Biochemist: The target is a bacterial toxin of the RelE/ParE family, from a type II toxin-antitoxin system.

Its sequence, possibly a single domain, is: MTGKKKAGRSLDILWSDRAKDDLAAIGDYIAADNPRAAMQWVDKLISDIERAAAMPLAGRIVPEYADRRDIREVFRRTYRIVYRVRDEAIEVLTIFEGHRVFPEEAIDREK

The starting binder, a 92-residue minibinder, is: NEELVSSLARSPEEREELEKMLEKIEKIFSGEPDEEEVREFVDEFMDLLERLDKRVVISLYIVIIRIEYYKENPEVYEKIMKVLEEEEEEEQ

What is the site like?

Structural biologist: It is mostly helical, covering much of the target from L23 to E50, along with W15 on a strand. All structures and binding outcomes here are computed, not measured. The starting binder is our first template, the design each variant is built on and compared with, and it has no reliable predicted pose.

Biochemist: Are R66→K and I67→F predicted to make the binder less effective?

Structural biologist: Yes, it is predicted to be less effective. In the binder's fourth helix, one mutation keeps a positive charge but gives up arginine's guanidinium group, while the other adds a ring. Neither design docks convincingly, so contacts can't explain the drop.

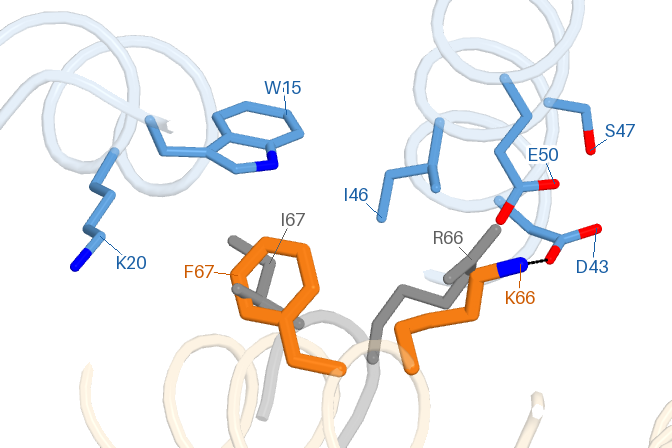
R66→K and I67→F with target W15, D43, I46 and E50; old side chains are gray, new ones orange and target residues blue. Each close-up shows one of several predicted models, with close polar atoms joined by dashes; the text follows the consensus of the predictions, so the two can differ.

Biochemist: Is it expected to bind better with Y61→L and R66→Y?

Structural biologist: No, the prediction is worse. The same helix loses an aromatic ring at 61 and a charge at 66, and the pose stays uncertain.

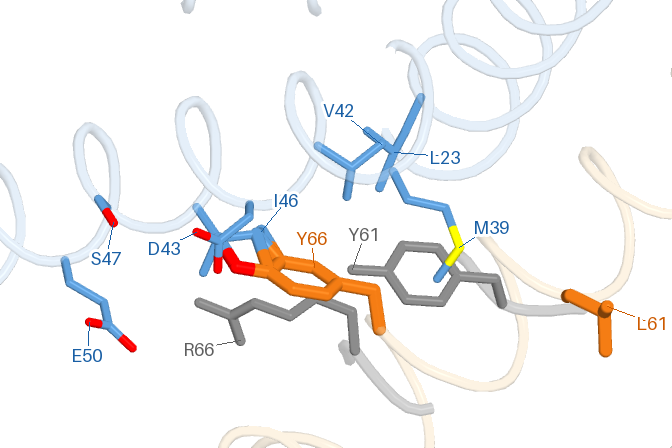
Y61→L and R66→Y with target M39, V42, D43 and E50.

Biochemist: Would F45→W with M81→L improve the computed affinity?

Structural biologist: No, predicted affinity drops. The third helix gets a larger ring, and the fifth trades flexible methionine for branched leucine. Without a trustworthy pose, I can't say which matters.

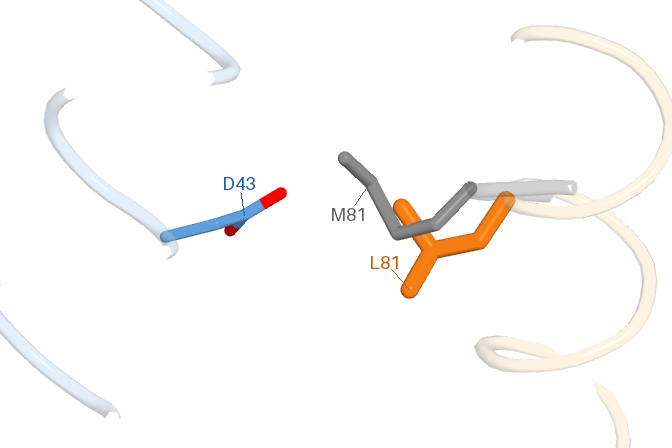
M81→L with target D43.

Biochemist: What's the likely effect of R66→K and K71→L?

Structural biologist: Likely a loss in binding. The fourth helix gives up a positive charge at 71, and there is still no dependable interface. Both variants with lysine at 66 fare worse, though each has a second mutation.

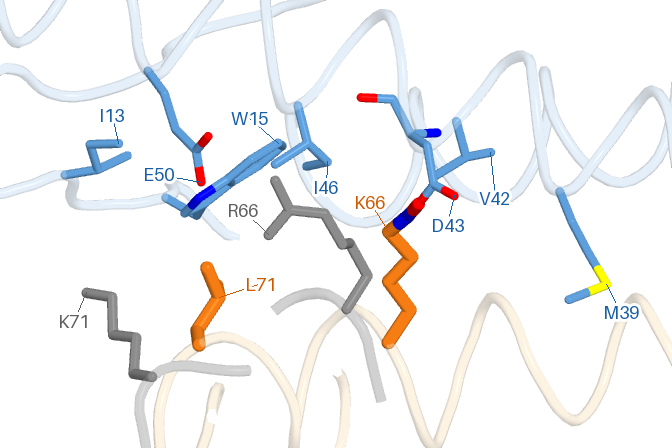
R66→K and K71→L with target W15, D43, I46 and E50.

Biochemist: Would I62→F and I67→S be expected to raise or lower binding?

Structural biologist: Neither; predicted binding is about the same. One fourth-helix isoleucine becomes aromatic, the other small and polar. With both poses unresolved, that says little about what either position tolerates.

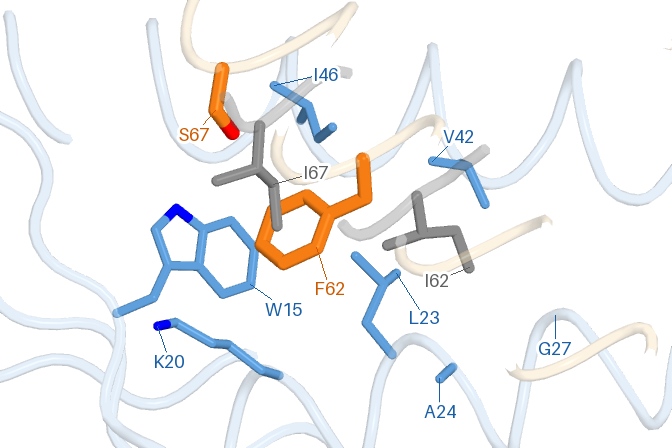
I62→F and I67→S with target W15, L23, V42 and I46.

Biochemist: How would modelled binding shift with I58→V and E88→S?

Structural biologist: It would probably not shift. The fourth helix loses a little bulk and the fifth an acidic group, but the binder finds no definite placement. We keep the template.

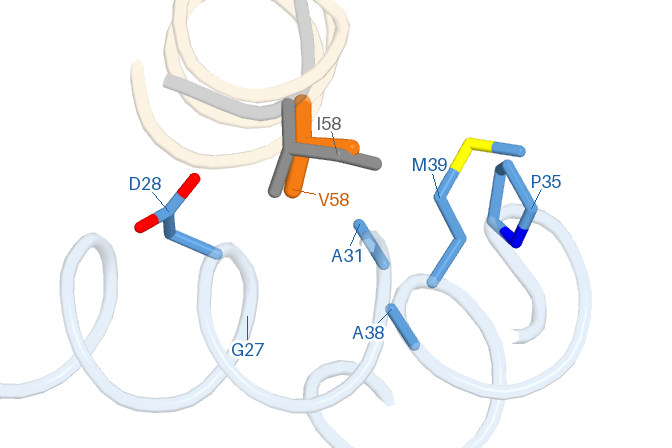
I58→V with target G27, D28 and A31.

Biochemist: Are R55→Y and R66→F expected to make it less effective?

Structural biologist: Yes, in the prediction. Two fourth-helix arginines become uncharged rings. That could cost attraction to acidic target residues, but no credible contacts are available to check the idea.

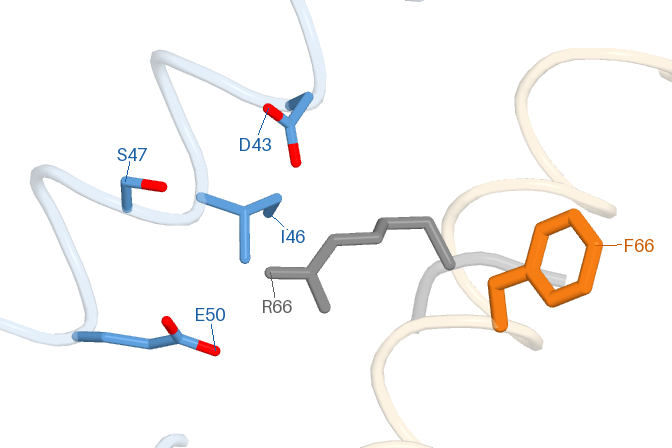
R66→F with target D43, I46, S47 and E50.

Biochemist: Is computed binding better with K54→W and R66→Y?

Structural biologist: No, it is predicted to be worse. Again rings replace two positive charges on the fourth helix, and the extra aromatic surface brings no settled pose.

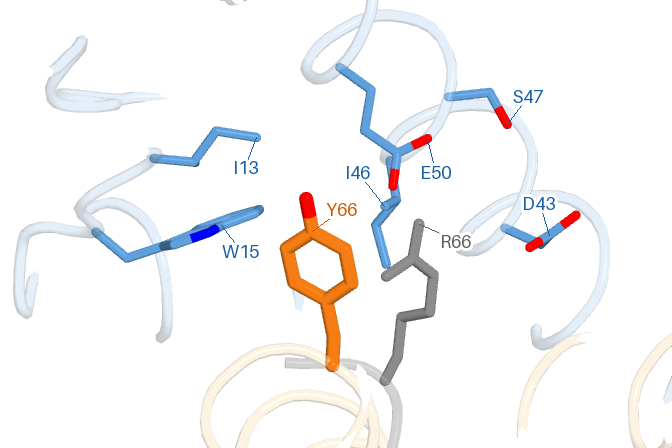
R66→Y with target W15, D43, I46 and E50.

Biochemist: Does predicted affinity improve with K54→F and R66→W?

Structural biologist: No, computed affinity falls, and the placement remains doubtful. Lysine, tyrosine, phenylalanine and tryptophan at 66 all appear in poorer variants. I infer that arginine matters there, although no variant changes it alone.

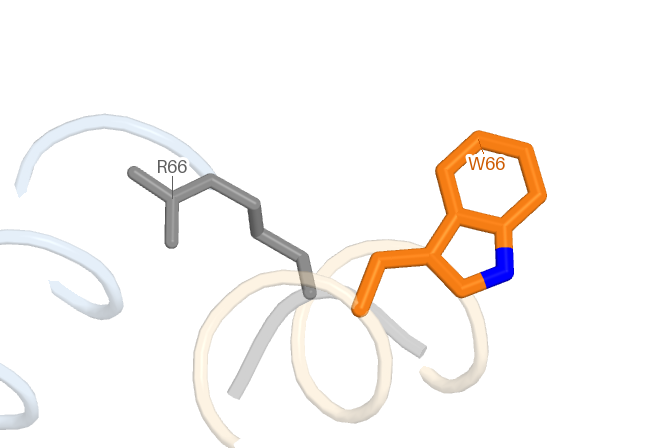
R66→W, with the old binder laid onto the new pose and no target residue close enough to draw.

Biochemist: What should we expect from K54→Y and E87→Y?

Structural biologist: Weaker binding is predicted. Tyrosines replace a positive charge on the fourth helix and a negative one on the fifth. R66 is intact, so its loss can't explain every decline, and the uncertain pose offers no other reason.

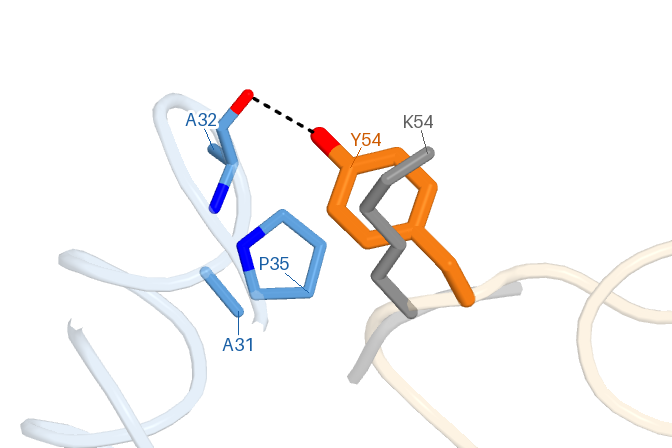
K54→Y with target A31, A32 and P35.

Biochemist: Relative to the template, would L49→I and I62→E be predicted to raise or lower binding?

Structural biologist: Lower it, most likely. The third helix gains a beta-branched residue, generally less comfortable in a helix, and the fourth gains a charge at a hydrophobic position. Either could hurt, but neither design has contacts I would trust.

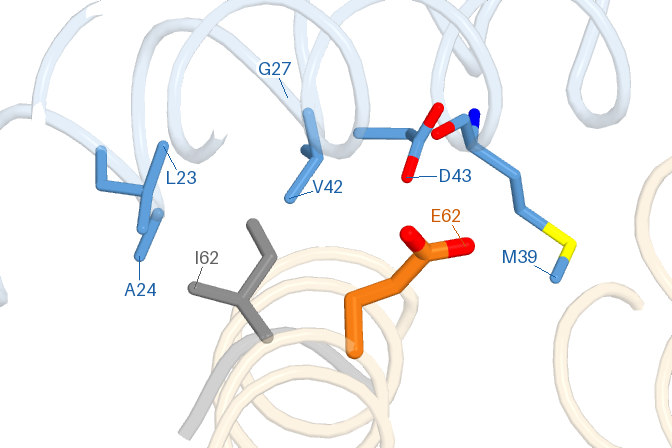
I62→E with target L23, A24, M39 and V42.

Biochemist: How would predicted binding change if the binder took on V63→Q and L84→V?

Structural biologist: It would probably strengthen greatly, and a well-defined pose now appears. V84, on the fifth helix, sits against target R36 and M39, where a compact hydrophobic group can meet the nonpolar parts of both side chains. Q63, on the fourth, only grazes target K20.

The smaller valine may let its helix seat better, or glutamine may suit a helical position at the interface's edge. These modest contacts don't account for so large a gain, and I can't divide the credit. Both mutations enter the template.

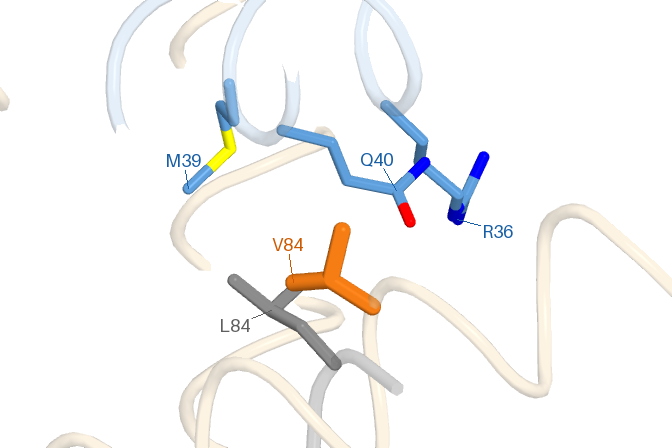
L84→V with target R36, M39 and Q40.

Biochemist: Are F45→W and R55→Q expected to make that template less effective?

Structural biologist: Yes, far less effective by prediction. W45 rests on target M39 just as F45 does. In the template, R55 lies across target A24, A25 and D28 and hydrogen-bonds to the backbone of D21. The shorter, neutral Q55 keeps A24 and D28 and uses its own backbone to hydrogen-bond to D28, but loses A25 and D21.

Binder Y61 also loses its hydrogen bond to the backbone of target M39. Reduced reach and charge at 55, or crowding by the tryptophan, may be responsible.

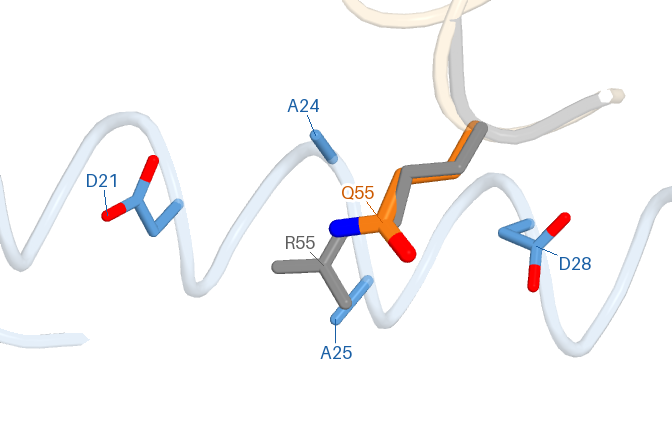
R55→Q with target D21, A24, A25 and D28.

Biochemist: Is it predicted to bind better with R55→Y and Y61→N?

Structural biologist: No, the modelled binding is far worse. Y55 still covers target A24, A25 and D28 and hydrogen-bonds to D21, adding a bond from its backbone to D28. The clearer loss is at 61: tyrosine lies against target M39 and V42 and bonds to the M39 backbone, whereas the short asparagine only brushes those residues. New packing between binder Q63 and target K20 doesn't compensate.

I suspect the lost ring and hydroxyl. But both variants of this template that replace R55 also remove a positive charge near acidic D21 and D28, which may contribute.

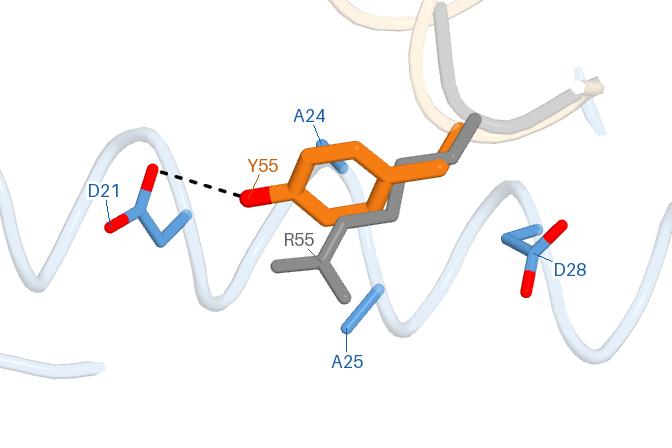
R55→Y with target D21, A24, A25 and D28.

Biochemist: Would L49→F and I67→L improve the modelled affinity?

Structural biologist: Yes, predicted affinity improves. On the third helix, L49 meets only target P35, while the broader F49 also reaches A31 and M39. On the fourth, I67 touches target W15, and L67, branching farther from the backbone, adds I46.

Binder V84 loses contact with target M39, but fuller coverage of two hydrophobic patches plausibly outweighs that. Neither mutation is tested alone, and both carry forward.

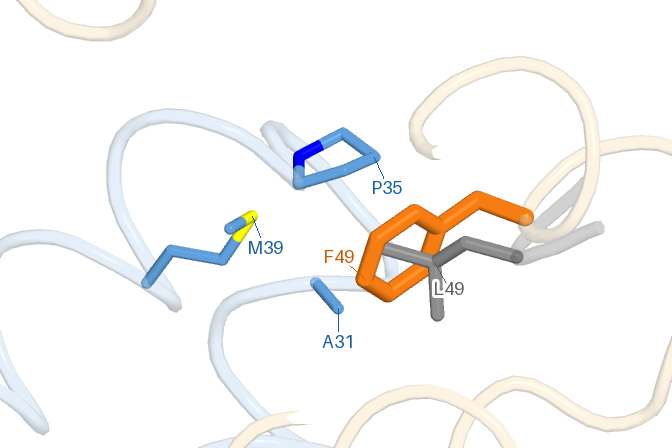
L49→F with target A31, P35 and M39.

Biochemist: What's the likely effect of I62→D and E85→A?

Structural biologist: Likely a large loss in binding. I62 nestles among target L23, A24 and V42, but D62 keeps only L23 and puts a carboxylate in nonpolar surroundings, where shedding water is costly. E85 lies against target Q40, which the small A85 hardly reaches.

Further along the fifth helix, binder E88 loses its hydrogen bonds to target N34 and Q40 and its packing against R36. The backbones of binder V83 and V84 gain hydrogen bonds to R36, suggesting that the helix shifts. Either mutation could contribute, though the earlier variant with glutamate at 62 also fares worse.

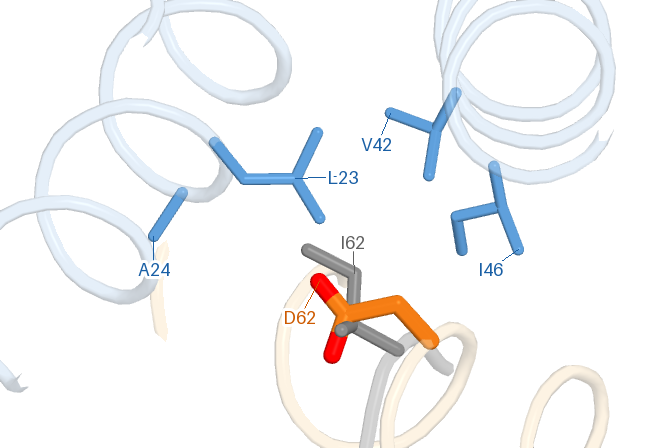
I62→D with target L23, A24, V42 and I46.

Biochemist: Which design comes out best overall?

Structural biologist: The one carrying L49→F, V63→Q, I67→L and L84→V. Its interface is modelled with confidence, and it is predicted to bind far better than the start.

Its sequence is: NEELVSSLARSPEEREELEKMLEKIEKIFSGEPDEEEVREFVDEFMDLFERLDKRVVISLYIQIIRLEYYKENPEVYEKIMKVVEEEEEEEQ

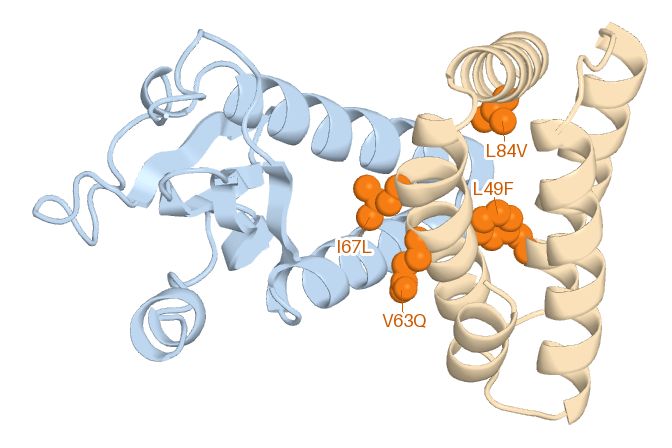
The final complex, target pale blue and binder pale orange, with side chains that differ from the start as orange spheres.

Biochemist: What does this target want from a binder?

Structural biologist: The predictions favor a hydrophobic center with polar partners around it. Binder F45, M46, F49, Y61 and M81 gather around target M39, with F49 extending over A31 and P35 and Y61 supplying both a ring and a hydrogen bond. Aliphatic side chains suit binder 58, against target G27; 62, against L23, A24 and V42; 67, against W15 and I46; and 84, against R36. Q63 comes with the large predicted gain, though it has no clear contact in this design.

Around that center, binder R66 forms salt bridges with target D43 and E50 and a hydrogen bond to S47, which may explain why variants replacing it fare poorly. Binder Y77 also hydrogen-bonds to D43. Long, basic K54 and R55 lie over target A31 and A32 and over A24, A25 and D28, respectively. On the binder's fifth helix, glutamates fit: E85 rests on target Q40, E87 pairs with R36, and E88 hydrogen-bonds to N34 and Q40. Binder D53 sits near the like-charged target D28, a possible weakness that no variant tests.

Since every mutation comes paired with another, the cautions are inferences. The predictions favor keeping both arginines and the tyrosine at 61, and avoiding tryptophan at 45, aromatic rings at 54 and acidic side chains at 62.